Researcher: The target is a glycosyltransferase family 2 protein from Priestia, possibly just one domain of it.

Its sequence is: MNVPFTIVISTYNRKDLLERCIDSIVKQNYFSYEIIVIDDCSDKSSEHFICAKYPSVNYIYLDKNGGPCKARNIGISFAKNEWIIIMDDDDTMKEFSLLTISNAMSSIEYSNYPVLNFARTNGYLDMDYKVVRIQDYINRKVKGEFVPVIQKELFLKKGYGYPDIAIGGESILWMDIAKKEGIPTWLNSVCTLHTDAGNRLTDTKHQIKKANEYAKFQEKIIERYKDDYLRHNKKELYKRYKGAILYNLLSKNKSEAFNKLKSLIKLNPRFLYLILFIYFPSKSYAQILLLLRKVQRIKPIFTQS

The starting minibinder, 75 residues long, is: MKMKRFLVVFSVGYPEEEDGPGAKANVSYVIKAPEDSTEEELVEKAKEHGLENLELFKAQAKNGKVKLYKIIELD

A model of the two together, with the target as the first chain:
């Protein structure tokens, strides 16, 4: 099948990784696509090099750094094809992946789904294919990273877009869509996730430095999905509250940590012992970080691309 | 007559004080043209090459304008 795709790649100061990403796409034995590169205000634009090597690439250089979410939204608005594949500039597309995506689409009725998902090498799904719902995220039946394939007109008509949030915004987008629409999702891997980009979500130094943003992410998850968690998995809700409490303690926001602890105790009094961490906090960041690792089982799908 | 490749770069944008998304961007197109082509000939050919994308940008921007930013000979 020959579905026309627009492939959107956001990039910032990563010319060599971008080149590797584009090479993996142009090597596909598939000809019905366009590539849009959104350069998020790199210090030195790569347009001369990239356009000379790949003359069919649409290179768009932004005059302000707005982050990958904004860059992706701009790329979506420029897409001429209905089906948009969002790729990270540090990933590579596997052999036959465009054909694989096209064939998978022909195997289902997709007209009512704004987004389809295909795994990256670290993607997990509890079966080969399913329509992912919010309970699948809550129960950890879907984890790791996926490549979204967006139906442009429906996605925009429903009011979806990448939120302007530094940490966790992509996860909120996908959880909202899974809750409201469902997301046809395939375990079949279409992209190789590489570890050479240098800014991974699980970096302990990054978590300490960004503790306030992580706290806000946990709070937003609770605010948006508390009833879904209560219906489907209370233990995962408790982990979200514990994360909110601990990240607020790392940020020295005792008042907010206490407010979240009051809510958690109301749900389950066994968590009363956590009050000691608020009023007699550990002198060691290691103890707080150790507890955070135990509760960080639900992570954003796309947090730092 | 010798053909060369040119990178034609347009500035596409609107003032940030506009109601829509305030974005100013450079969009780039590679074209082939004779080495003695005039700037006007290169610009016209690049606008034809990028017509669909430039129209999409203008449709997304309330006061979008397309201006030549630079031309770079690649060969």

Where does it sit?

Modeller: It lies along the target strand running from Asn58 to Leu62, pairing with it through its own second strand. On one side is a target helix bearing Glu47, His48 and Cys51, and on the other a helix bearing Lys70, Ile74 and Phe78. All structures and binding effects here are computed, not measured.

Researcher: What does the replacement p.Glu18Phe do?

Modeller: It is predicted to bind better, and becomes the current lead. Glu18, in a binder loop, has no steady partner. Phe18 rests against target Asn73 and Ile74 and makes a backbone hydrogen bond with target Lys70. The ring probably suits the nonpolar surface of Ile74 better than a carboxylate does, helping to anchor the loop.

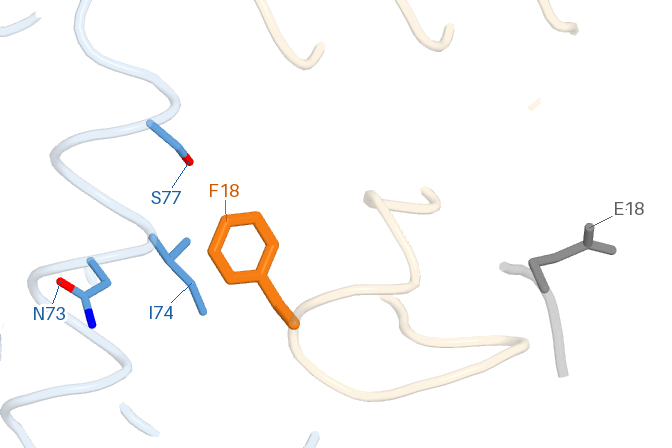
The replacement p.Glu18Phe near target Asn73, Ile74 and Ser77, with the old side chain gray, the new one orange and target residues blue. Throughout, dashed lines are the polar contacts of just the one model drawn; some don't hold up in repeat predictions, and the text doesn't count them.

Researcher: Building on that, how does p.Glu52Gln + p.Leu74Lys fare?

Modeller: The pair is predicted to be damaging and is dropped. Position 52, in the binder's first helix, makes no steady contact either way. In a binder loop, Leu74 touches target His48 and Ala52, whereas lysine reaches only His48. Binder Arg5 also loses its hydrogen bond to the Ala52 backbone. Looser packing on this helix may be the cost, but the two replacements cannot be separated.

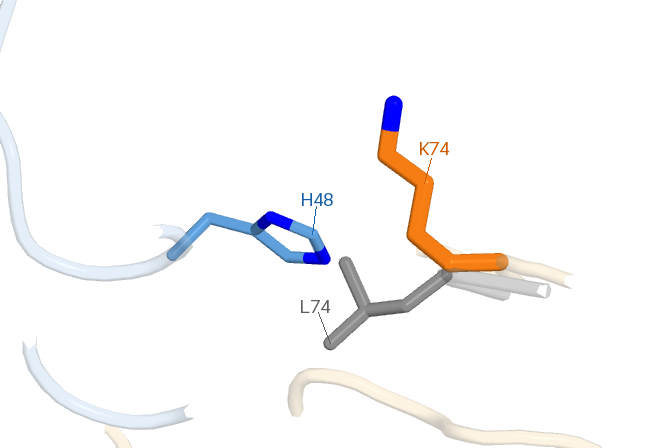
The replacement p.Leu74Lys beside target His48.

Researcher: And p.Leu7Gly, in the binder's first strand?

Modeller: Predicted binding is far worse, so leucine stays. Leu7 lies against target His48 and Cys51, and the glycine variant cannot be placed reliably on the target. Glycine removes that side chain and makes the backbone more flexible, which could weaken both the contact and the sheet.

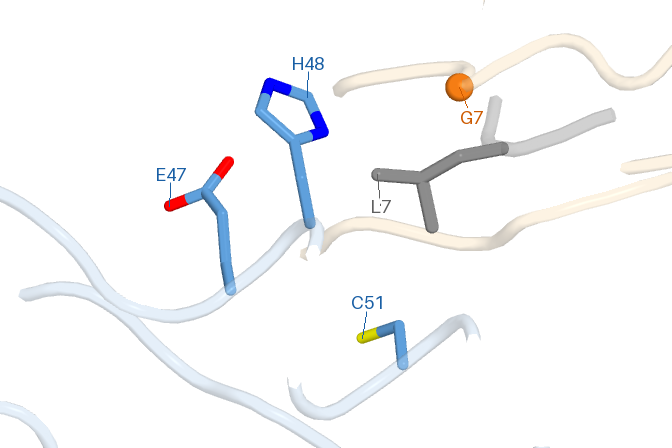
The replacement p.Leu7Gly with target Glu47, His48 and Cys51.

Researcher: What about p.Val30Phe + p.Lys70Asn?

Modeller: This step is predicted to be severely damaging, and the current lead stands. Val30, in the binder's second strand, meets target Cys51 and Pro55, while binder Lys70, in the third, only grazes target Glu47. No trustworthy complex emerges for the variant. Phenylalanine may be too bulky for the valine's space, though the asparagine could contribute.

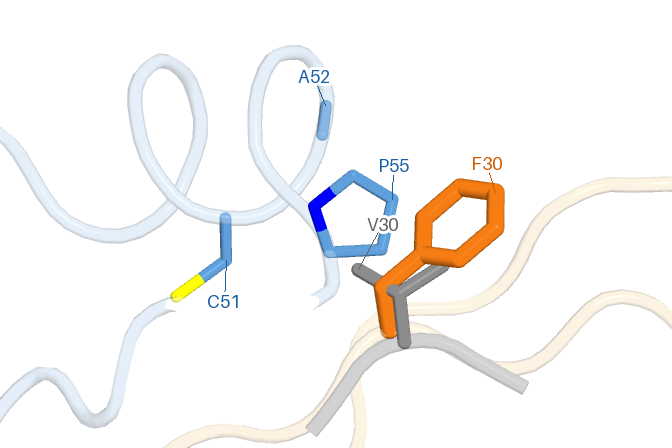
The replacement p.Val30Phe with target Cys51, Ala52 and Pro55.

Researcher: How does p.Lys24Tyr + p.Ala25Tyr compare?

Modeller: It is predicted to bind far worse and is set aside. Both positions are in the binder's second strand, where Lys24 pairs its backbone with target Asp63 and Ala25 tucks against target Leu62. The variant's placement is uncertain. Adjacent large rings might crowd a junction where the backbones must come close.

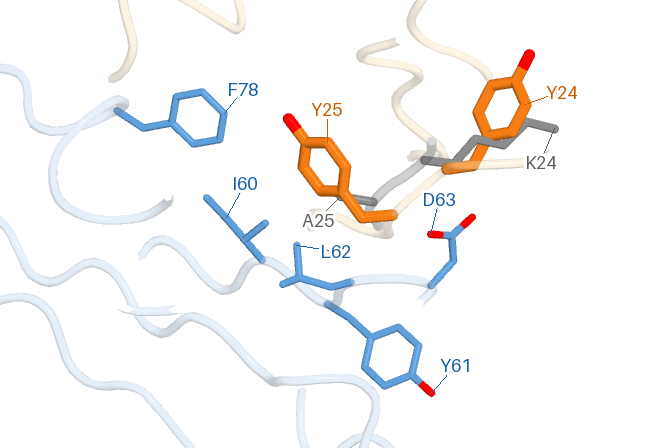
The replacements p.Lys24Tyr + p.Ala25Tyr laid onto the earlier pose, with target Ile60, Tyr61, Leu62, Asp63 and Phe78.

Researcher: What happens with p.Ala25Pro alone?

Modeller: The prediction is far worse binding, so alanine is kept. Where Ala25 fits against target Leu62, proline yields no dependable arrangement. It lacks an amide hydrogen and tends to distort strands, so it plausibly upsets the pairing on either side.

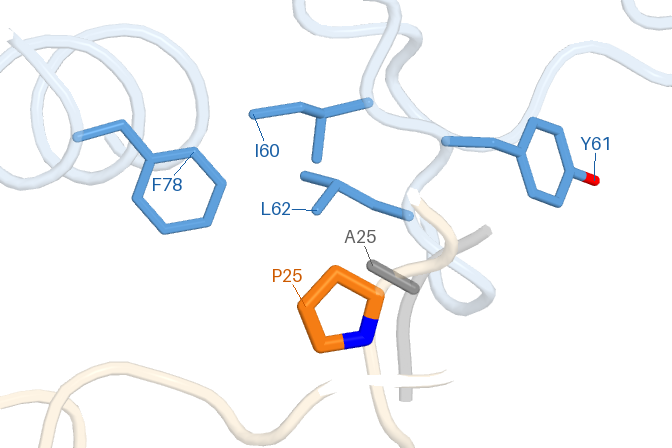
The replacement p.Ala25Pro with target Ile60, Tyr61, Leu62 and Phe78.

Researcher: And p.Tyr14Glu + p.Asn53Phe?

Modeller: Together they are predicted to be highly damaging, and neither is retained. Binder Tyr14, in a loop, covers target Leu62. Asn53, in the binder's first helix, just brushes target Glu34, Asn58 and Lys80. The variant has no convincing bound position, so the cause is open: a charge beside the leucine or a bulky ring among polar groups could each hurt.

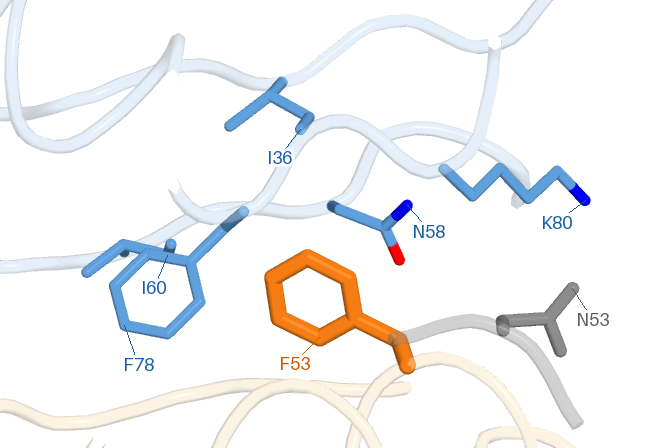
The replacement p.Asn53Phe with target Ile36, Asn58, Ile60, Phe78 and Lys80.

Researcher: What comes of p.Ile72Tyr, in the binder's third strand?

Modeller: It is predicted to be tolerated, with no clear gain, so the current lead keeps isoleucine. Either side chain leans on target His48. Elsewhere, binder Tyr14 gains contact with target Ile74 while binder Leu54 leaves target Ile60. There seems to be room for a ring but little use for it.

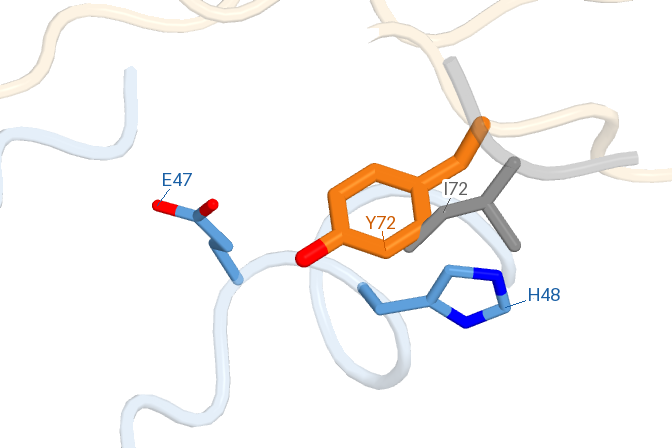
The replacement p.Ile72Tyr with target Glu47 and His48.

Researcher: How about p.Val30Ser + p.Leu54Gln?

Modeller: Predicted binding is about the same, and the pair is not carried forward. Ser30 keeps the valine's contact with target Pro55 but not with Cys51. In a binder loop, Gln54 touches target Ile60 as leucine does, and binder Glu55 now reaches target Phe78. Neither position appears to need a strictly nonpolar residue, although opposing effects could be cancelling.

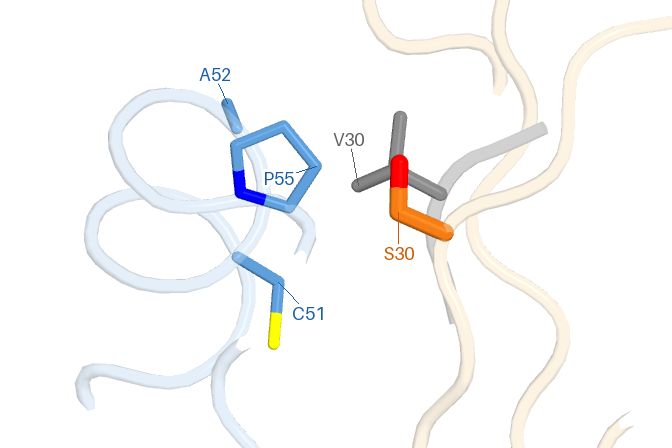
The replacement p.Val30Ser with target Cys51, Ala52 and Pro55.

Researcher: What does p.Asn26Asp do in the binder's second strand?

Modeller: That variant is predicted to bind worse and is left behind. Asp26 preserves the backbone pairing with target Tyr61 and also rests against it. However, target Glu47 loses its hydrogen bond with binder Ser28 and its contact with binder Val9. Repulsion between the new carboxylate and Glu47 is a reasonable inference.

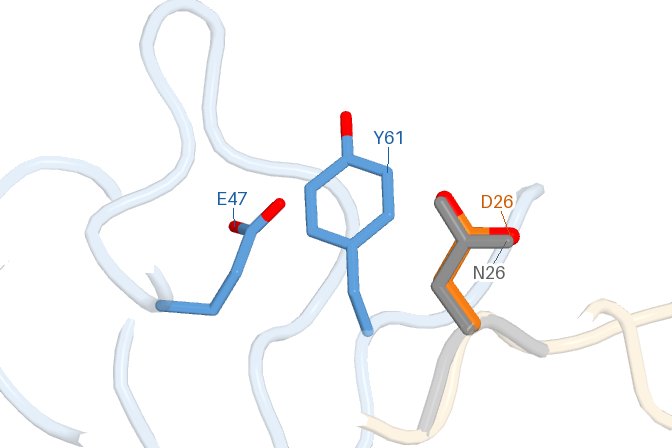
The replacement p.Asn26Asp with target Glu47 and Tyr61.

Researcher: And p.Lys24His?

Modeller: Histidine is predicted to be tolerated, leaving the current lead unchanged. It makes the same backbone hydrogen bonds with target Asp63 as lysine, though binder Asp19 slips off target Lys64. Position 24 seems to work through its backbone, which hints that Tyr25 is the greater problem in the double tyrosine variant.

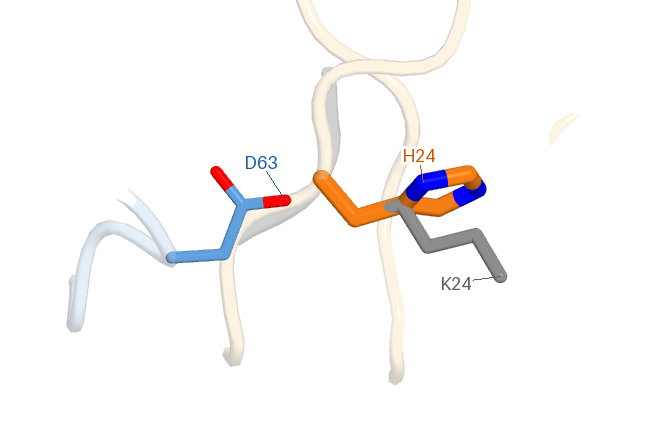
The replacement p.Lys24His beside target Asp63.

Researcher: How does p.Leu7Pro fare?

Modeller: It is predicted to be damaging, so leucine remains. Proline still touches target His48 but loses Cys51, and binder Arg5 lets go of target Ala52. Taken with the glycine result, this suggests that position 7 needs a residue that both supports a strand and offers nonpolar surface.

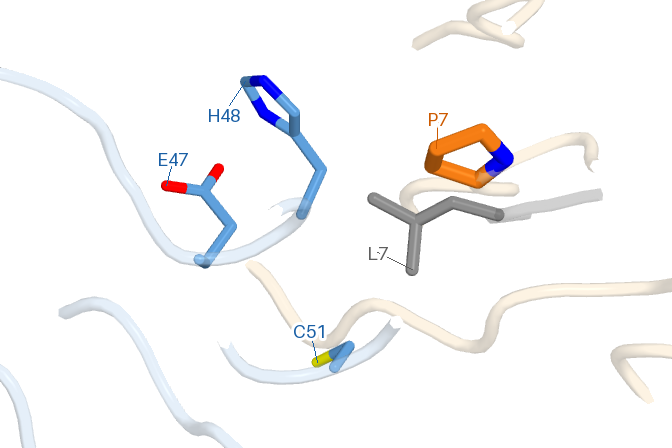
The replacement p.Leu7Pro with target Glu47, His48 and Cys51.

Researcher: What about p.Asn26Arg + p.Leu56Phe?

Modeller: This step is predicted to be strongly advantageous, and the variant becomes the current lead. Arg26 keeps the backbone pairing with target Tyr61, lies against that residue and adds a salt bridge to target Glu47. In the binder's second helix, Leu56 touches only target Phe78, while Phe56 spans Ile60 and Phe78. Complementary charge and fuller nonpolar coverage may both help. Binder Arg5, Leu7 and Val9 give up their contacts with target Ala52, Cys51 and Glu47 respectively, so those losses alone may not explain the earlier setbacks.

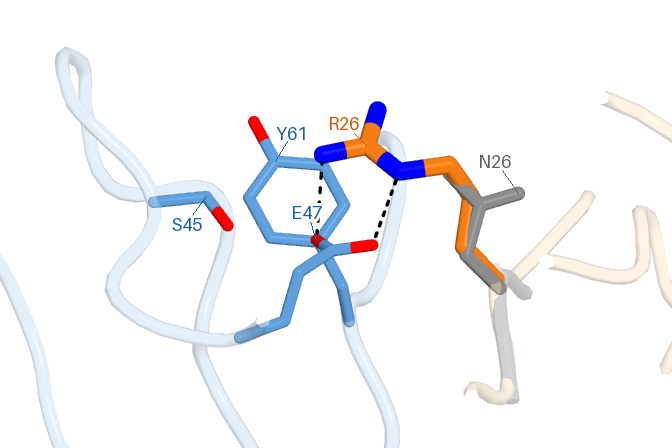
The replacement p.Asn26Arg with target Ser45, Glu47 and Tyr61.

Researcher: And p.Phe56Leu, with Arg26 left in place?

Modeller: The reversal is predicted to bind worse, so phenylalanine stays. Leucine holds on to target Phe78 but loses Ile60, and binder Ser28 no longer bonds to target Glu47. Restored contacts at binder Arg5 and Leu7, and a hydrogen bond from Arg26 to target Ser45, do not compensate. This isolates a benefit of Phe56, probably from bridging the two nonpolar residues. The arginine's own share is less certain.

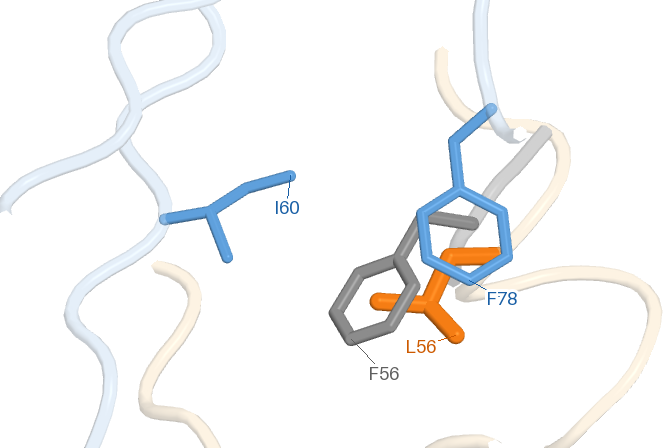
The replacement p.Phe56Leu with target Ile60 and Phe78.

Researcher: Which design comes out best overall?

Modeller: The one carrying p.Glu18Phe + p.Asn26Arg + p.Leu56Phe. It is predicted to bind far better than the start, and its interface is modelled with confidence.

Its sequence is: MKMKRFLVVFSVGYPEEFDGPGAKARVSYVIKAPEDSTEEELVEKAKEHGLENLEFFKAQAKNGKVKLYKIIELD

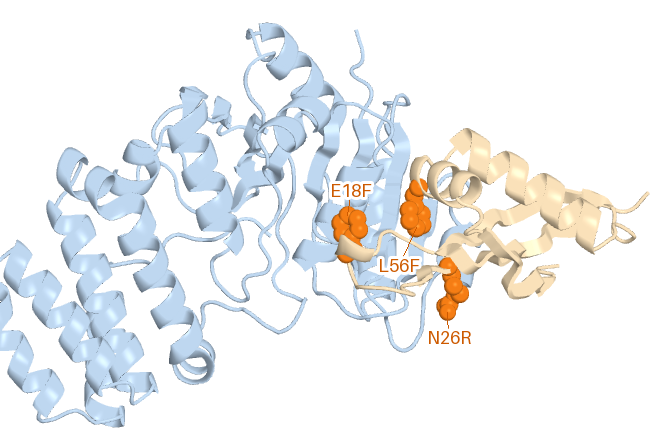
The whole final complex, with the target pale blue, the binder pale orange and the side chains that differ from the start as orange spheres.

Researcher: So what does this target want from a binder?

Modeller: The predictions favor an undistorted binder strand whose positions 24 and 26 pair with target Asp63 and Tyr61, with a small alanine between them. They favor phenylalanine at binder position 18, against target Asn73 and Ile74, and at 56, across target Ile60 and Phe78. Near target Glu47, arginine appears to suit binder position 26, and leucine is the preferred residue tried at binder position 7, against target His48.

There is latitude in the binder for histidine at 24, tyrosine at 72, and serine at 30 together with glutamine at 54. The predictions argue against glycine or proline at 7, proline at 25 and a negative charge at 26. Large rings at 25, 30 or 53, glutamate at 14 and lysine at 74 are also suspect, though each appears only alongside another replacement.